Scientist: The target is a DNA-binding ferritin-like protein from Lactobacillales: MKFERTKEILNQLVADLSQFAAVIHQAHWYMRGPEFLTLHPMMDDYMDEINDQLDEIAERLVALDGSPYSTLQEFADHTGIKDEVGTWDRSMNERLETLVSGYRYLADLYQKGIEASGEEGDDATQDVFIAYKRDIEKNIWMIQAELGHAPNNDPAQ
The starting minibinder is: MTAAQRRQKAIAWTRLRLQMPREHLAEANDPNAPRAQLGDNGSPYSRAKRARKARRRIRRALRYLRELQQ

This is the structural model for those sequences.
């Protein structure tokens, strides 16, 4: 089937983006602390960005005659992103570290998508993956800067 | 940090948050952007959808910026 690996990655992203939106929601709801004015509204932007990515990824899969995961059980069964019950005891820095970890997982998956779509000749899907990896790496950079770290988006460094 | 310093940090961060949606809006409105040449990614429907999403984010950030500066 044409674009088979690309479509598999598109559907993996459907599950993972759905789960990561919930991770961001949890951070948004449970966050407390002195940086609240800065970080709490950032969570709204991050949630919007992830939901926008989810919508475009799922619709691209449909355009390629695929069938997106579309139930909470399917998302939970396929996601590679860990979740946990919310707690009030986590620091703002710990919440940011959790977000960075999820963003790095997604950036890696988008990179695999860039490679698969390139090999299969799906330029339109590859363009979507490139754009979203770039957006995610900017988010990693901003969160890492708040944590006092380099972006470290080049892992060979 | 004082409350005033935290407010100024929030203002600076909110201005930085405008960069990505402004880039997305400019790309969506540019008929010569590379994505305009990639099948459905360049369609009037897809471009209008991306523009609406970008404008929503811009409006929200500008509203918060005004609240922080009062």
């Amino acid at each position: 089937m044409k674009f088979e690996r690309t479509k598999e990655i598109l559907n993996q992203l459907v599950a993972d983006l759905s789960q990561f939106a919930a991770v961001i929601h949890q951070a948004h709801w449970y966050m407390r602390g002195p940086e609240f004015l800065t970080l709490h509204p950032m969570m709204d932007d991050y949630m919007d960005e992830i939901n926008d990515q989810l919508d475009e990824i799922a619709e691209r899969l449909v355009a390629l005659d695929g069938s997106p995961y579309s139930t909470l059980q399917e998302f939970a069964d396929h996601t590679g992103i860990k979740d946990e019950v919310g707690t009030w005891d986590r620091s703002m820095n710990e919440r940011l570290e959790t977000l960075v970890s999820g963003y790095r997982y997604l950036a890696d998956l988008y990179q695999k998508g860039i490679e698969a779509s390139g090999e299969e000749g799906d330029d339109a899907t590859q363009d979507v993956f490139i754009a979203y990896k770039r957006d995610i790496e900017k988010n990693i950079w901003m969160i890492q800067a708040e944590l006092g770290h380099a972006p470290n988006n080049d892992p060979a460094q | 940090m004082t409350a005033a310093q935290r407010r100024q940090k929030a203002i600076a961060w909110t201005r930085l948050r405008l960069q990505m949606p402004r880039e997305h809006l400019a790309e969506a409105n540019d008929p010569n952007a590379p994505r305009a040449q990639l099948g459905d990614n360049g369609s009037p429907y897809s471009r209008a959808k991306r523009a609406r999403k970008a404008r929503r984010r811009i409006r929200r950030a500008l509203r918060y910026l005004r609240e922080l500066q009062q």

Colleague: All structures and binding changes here are computed from modelled interfaces rather than measured.

Scientist: In the binder, A10 on helix 1 rests against target L37, and R56 on helix 2 forms a salt bridge with target D48. Would A10M+R56Y likely compromise the hold?

Colleague: Yes, severely, so the starting design remains the incumbent. No reliable binding pose emerges. Crowding at position 10 or the lost charge pair could be responsible.

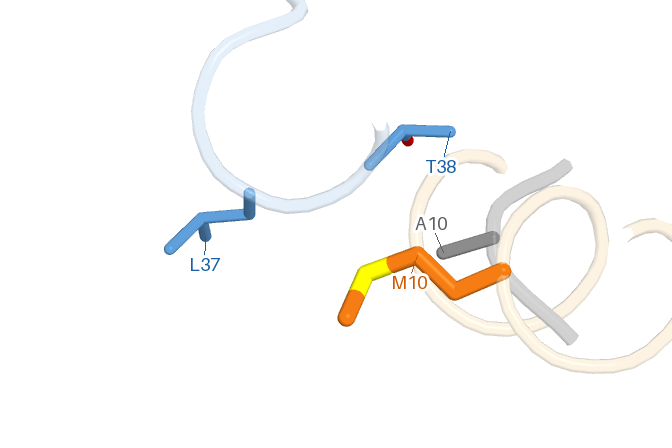
Binder A10M beside target L37 and T38, with the old side chain gray, the new one orange and target residues blue. Here and below, any dashes link polar atoms that lie close in one sampled model; some don't hold up in repeat predictions, and the text doesn't count them.

Scientist: The binder's loop residue P34 has no lasting target contact. With P34R, does it hold on any differently?

Colleague: It is predicted to hold better, and this variant becomes the incumbent. R34 finds no consistent partner either, and binder R35 and N41 lose links to target E56 and D127, respectively. Contacts don't explain the gain, though added positive charge may suit this acidic surface.

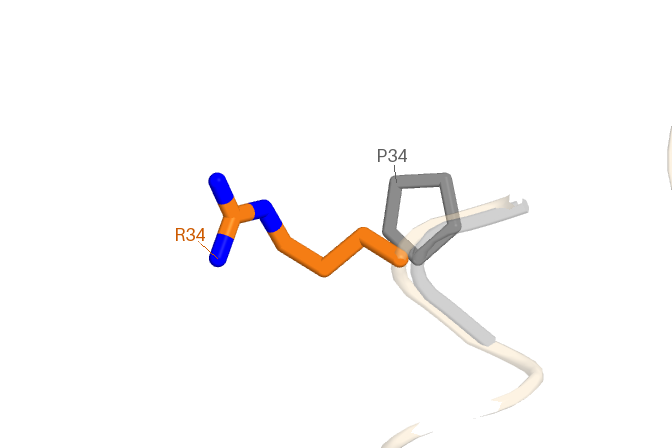
Binder P34R, with no target residue near enough to draw.

Scientist: Binder R6 touches target P34, hydrogen-bonds to its backbone and pairs with E35. Binder K49, on helix 2, bridges target D55 and E59. What would you expect from R6K+K49E?

Colleague: Much weaker predicted binding. K6 keeps only the packing against target P34, and E49 has no stable partner. Lysine's more limited hydrogen bonding and a charge reversal facing acids could both contribute.

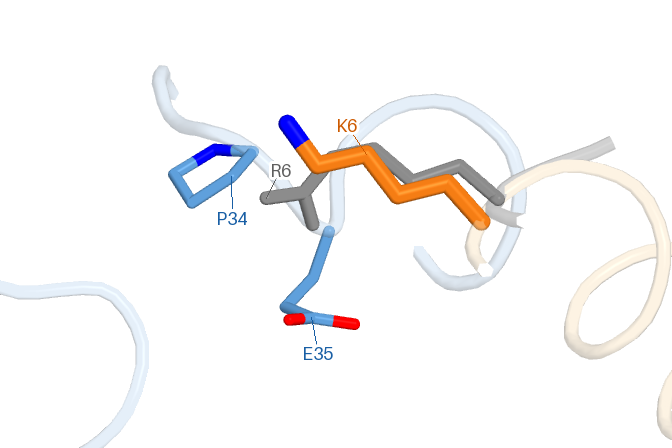
Binder R6K with target P34 and E35.

Scientist: Binder M20, on helix 1, lies against target E49, D135 and K138. Is M20Y likely to loosen the grip?

Colleague: Yes, probably by a lot. Of those partners, tyrosine keeps only K138. A flexible methionine may fit between them where a rigid ring cannot.

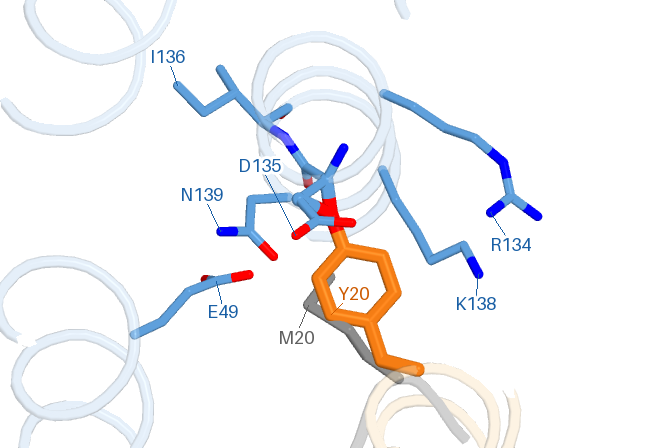
Binder M20Y among target residues including E49, D135 and K138.

Scientist: On the same helix, R17 pairs with target D45 and E49, touches Y46 and hydrogen-bonds to N139. Does R17E change the hold?

Colleague: Yes, it loses hold in the model. Glutamate touches target M42 and hydrogen-bonds to Y46, but the salt bridges vanish. A negative charge is presumably unwelcome beside those acids.

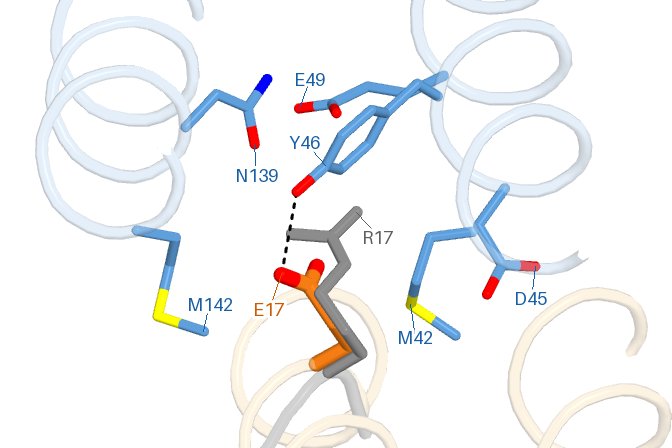
Binder R17E near target M42, D45, Y46 and E49.

Scientist: On binder helix 2, Y45 grazes target E59, while R60 bridges D45 and D48, lies against D44 and hydrogen-bonds to its backbone. What should Y45E+R60D do to binding?

Colleague: Probably weaken it greatly. Binder E45 makes no lasting contact, and D60 sits close to target D48. Repulsion in place of attraction is a plausible cause, though the swaps come together.

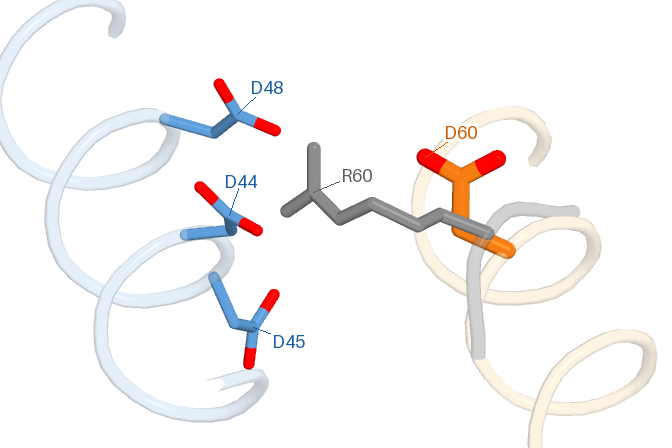
Binder R60D facing target D44, D45 and D48.

Scientist: Binder L16 touches target M142, next to R17 with its salt bridges to target D45 and E49. Would L16M+R17W likely compromise the hold?

Colleague: Yes, it likely would. M16 reaches target W141 as well as M142, and W17 lies across M42, D45, Y46 and E49. The extra packing may not repay covering acids without a countercharge, but neither swap is isolated.

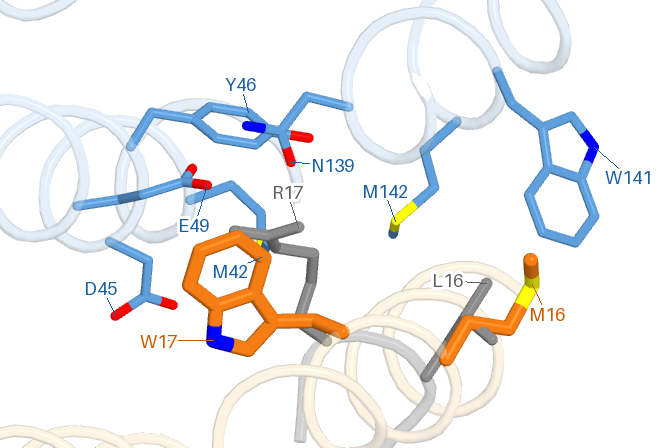
Binder L16M+R17W with target residues including D45, Y46, W141 and M142.

Scientist: Binder Q19, on helix 1, hydrogen-bonds to target K138. Does Q19E hold on any differently?

Colleague: Not really; the prediction is about the same, so the incumbent stays. The hydrogen bond becomes a salt bridge, while binder L16 loses touch with target M142. The changes may offset each other.

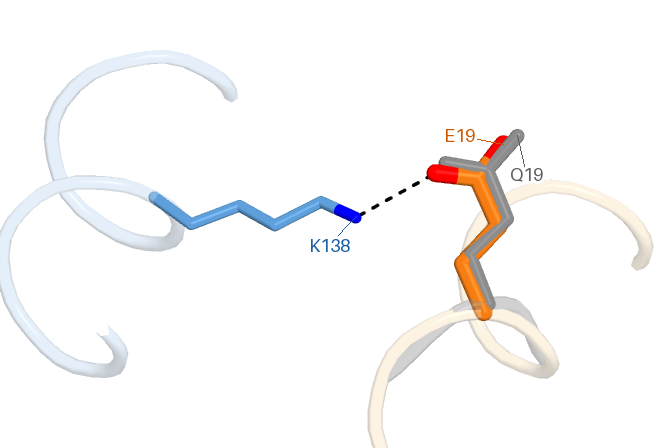
Binder Q19E beside target K138.

Scientist: In the binder's loop, L38 nestles against target A124 and D127. What do you expect of L38R?

Colleague: Probably weaker binding. Arginine pairs with target D123, hydrogen-bonds to its backbone and to Q126, and still touches D127, but leaves A124. Leucine's nonpolar fit may be worth more than these polar links.

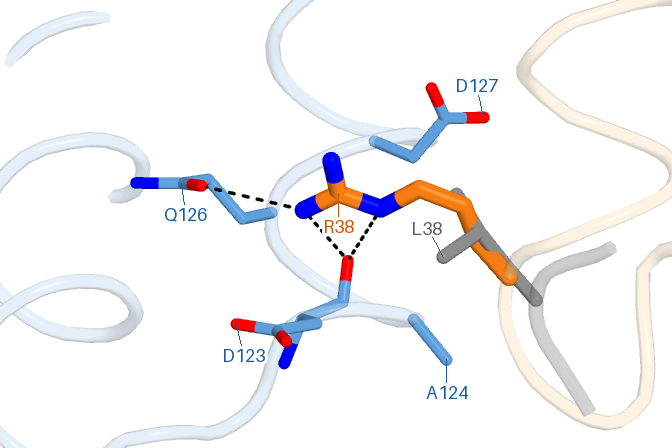
Binder L38R with target D123, A124, Q126 and D127.

Scientist: Back to binder R17, which contacts target D45, Y46, E49 and N139. Would R17Q likely cost any grip?

Colleague: Unlikely; the hold probably stays about the same, and R17 is kept. Glutamine only brushes target M42, D45 and Y46, while binder R57 picks up D45 and R60 lets it go. Position 17 thus seems to tolerate a neutral polar residue, suggesting that R17E suffers from more than missing salt bridges.

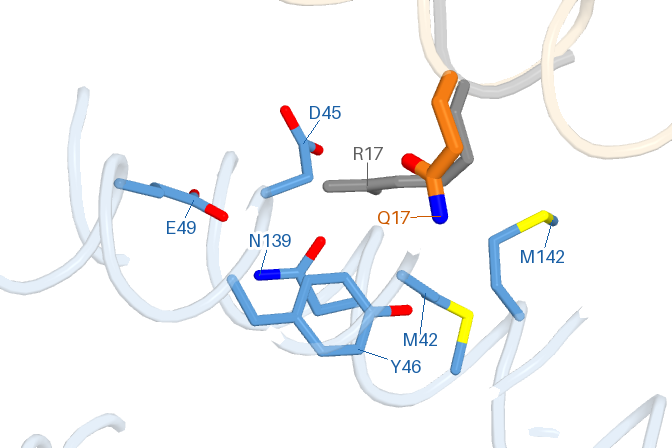
Binder R17Q near target M42, D45, Y46 and E49.

Scientist: In the binder's loop, A33 has no regular partner, and N41 touches target A124 and hydrogen-bonds to its backbone. Does A33S+N41G alter the hold?

Colleague: Yes, it is predicted to hold better, and it becomes the incumbent, carrying P34R along. Neither new residue keeps a target contact, but binder L38 now also reaches target D123. Glycine might let the loop settle differently, although the serine could matter too.

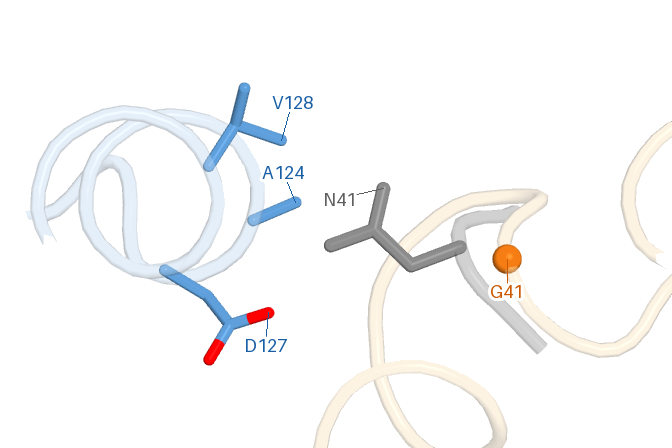
Binder N41G near target A124, D127 and V128.

Scientist: In that loop, R34 now pairs with target D127, and G39 just skims target A124. What would R34H+G39I do to binding strength?

Colleague: Probably weaken it sharply. Isoleucine packs against target A124 and V128, but histidine hardly reaches D127, and binder R35 loses its salt bridge there too. Lost charge pairing or a loop distorted by the branched side chain could explain it.

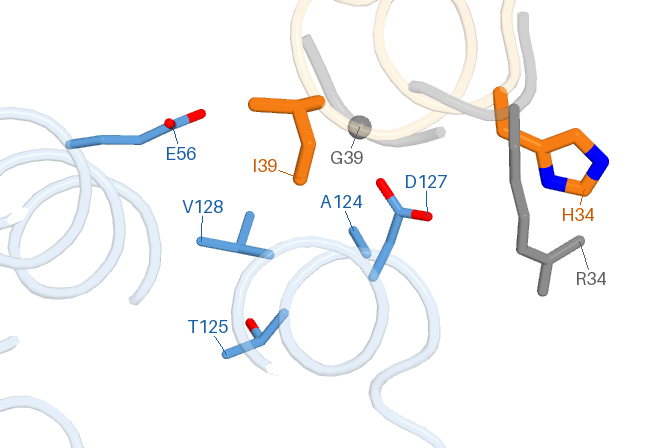
Binder R34H+G39I with target residues including A124, D127 and V128.

Scientist: Binder R60 still lies against target D44 and bridges D45 and D48. Is R60Q likely to compromise the hold?

Colleague: Yes, likely by a wide margin. Glutamine merely grazes target D48, and binder R6 and A10 lose contacts as well. This lone swap adds no negative charge, so arginine's own charge and reach appear important here.

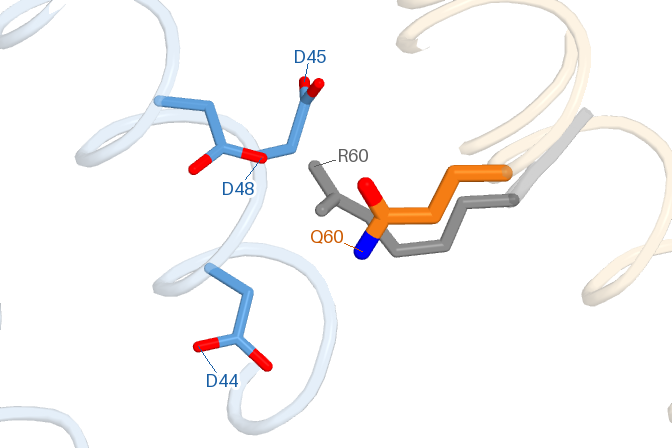
Binder R60Q facing target D44, D45 and D48.

Scientist: Near R60 and its acidic partners, binder Y64 touches target P41 and hydrogen-bonds to the backbone of target L37. With R60E+Y64L, is the hold any different?

Colleague: The predicted hold is far weaker. E60 finds no steady partner, and leucine keeps target P41 but cannot make tyrosine's hydrogen bond. Given R60Q, losing arginine might suffice, so the cost of Y64L is unclear.

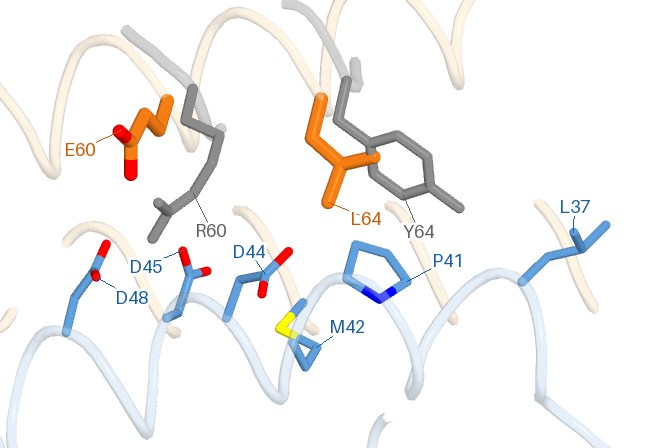
Binder R60E+Y64L with target residues including L37, P41, D45 and D48.

Scientist: Binder K9, on helix 1, bridges target E35 and E146, and A10 touches target L37. What do you expect from K9H+A10I?

Colleague: Probably a large loss of binding. Histidine keeps just a hydrogen bond to target E146, while isoleucine touches L37 and T38. Binder R6 also loses its bridge to target E35. Lost charge pairs may be the cause, or extra bulk may shift the helix, as it might with A10M.

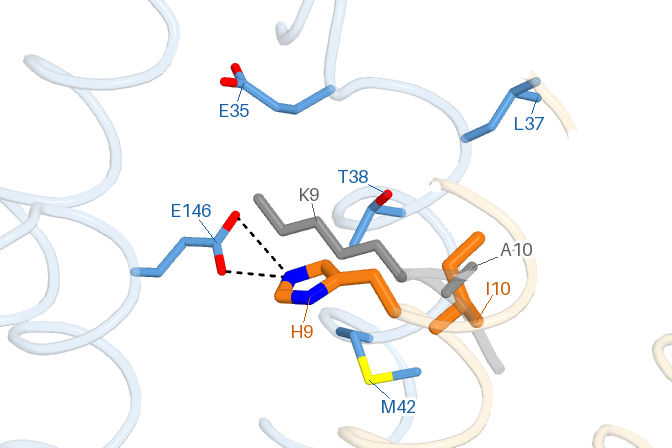
Binder K9H+A10I with target residues including E35, L37, T38 and E146.

Scientist: Binder W13, on helix 1, spans target T38, M42, M142 and E146. Would W13Q likely loosen the hold?

Colleague: Yes, probably drastically. Glutamine retains only target T38, and binder R6 and A10 come away from target P34 and L37. The broad ring likely anchors this helix against the target's methionines.

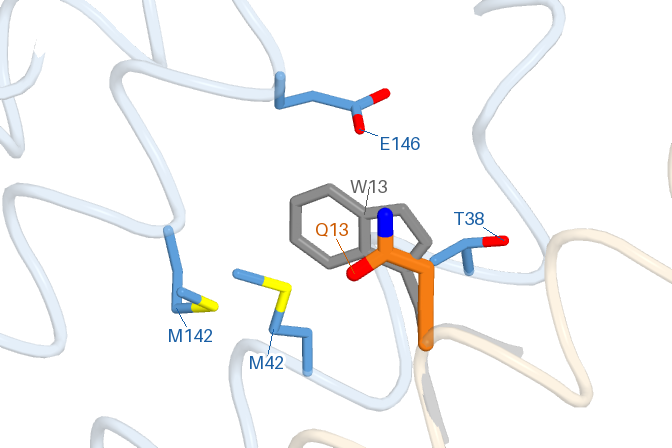
Binder W13Q with target T38, M42, M142 and E146.

Scientist: Which design is best overall?

Colleague: The one carrying A33S+P34R+N41G, predicted to bind far better than the start, with a confidently modelled interface: MTAAQRRQKAIAWTRLRLQMPREHLAEANDPNSRRAQLGDGGSPYSRAKRARKARRRIRRALRYLRELQQ

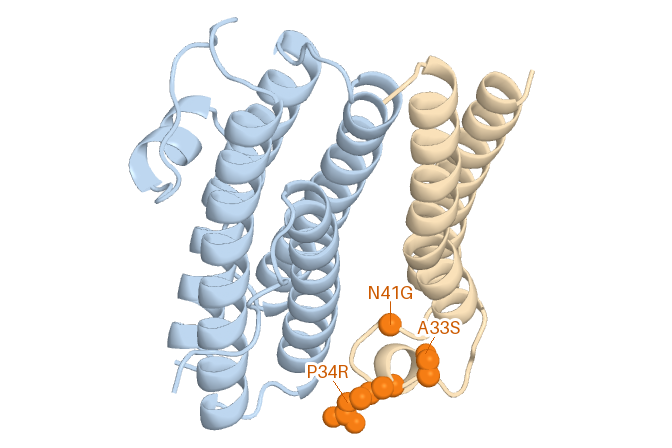
The final complex, with the target pale blue, the binder pale orange and side chains that differ from the start shown as orange spheres.

Scientist: So what does this target want from a binder?

Colleague: The predictions favor nonpolar anchors backed by positive charges. The clearest cases are a broad aromatic at binder 13 against target M42 and M142, a flexible methionine at 20, and arginine at 60 facing target D45 and D48. The binder's loop does best with leucine at 38, arginine at 34 near target D127, and S33 together with G41.

Paired swaps suggest, less firmly, keeping binder R6, K9 and K49 opposite target acids and leaving positions 10 and 39 small. Binder 17 accepts arginine or glutamine, and 19 accepts glutamine or glutamate. The predictions argue against placing acids opposite the target's acidic patches, and against adding bulk or salt bridges at the expense of an existing fit.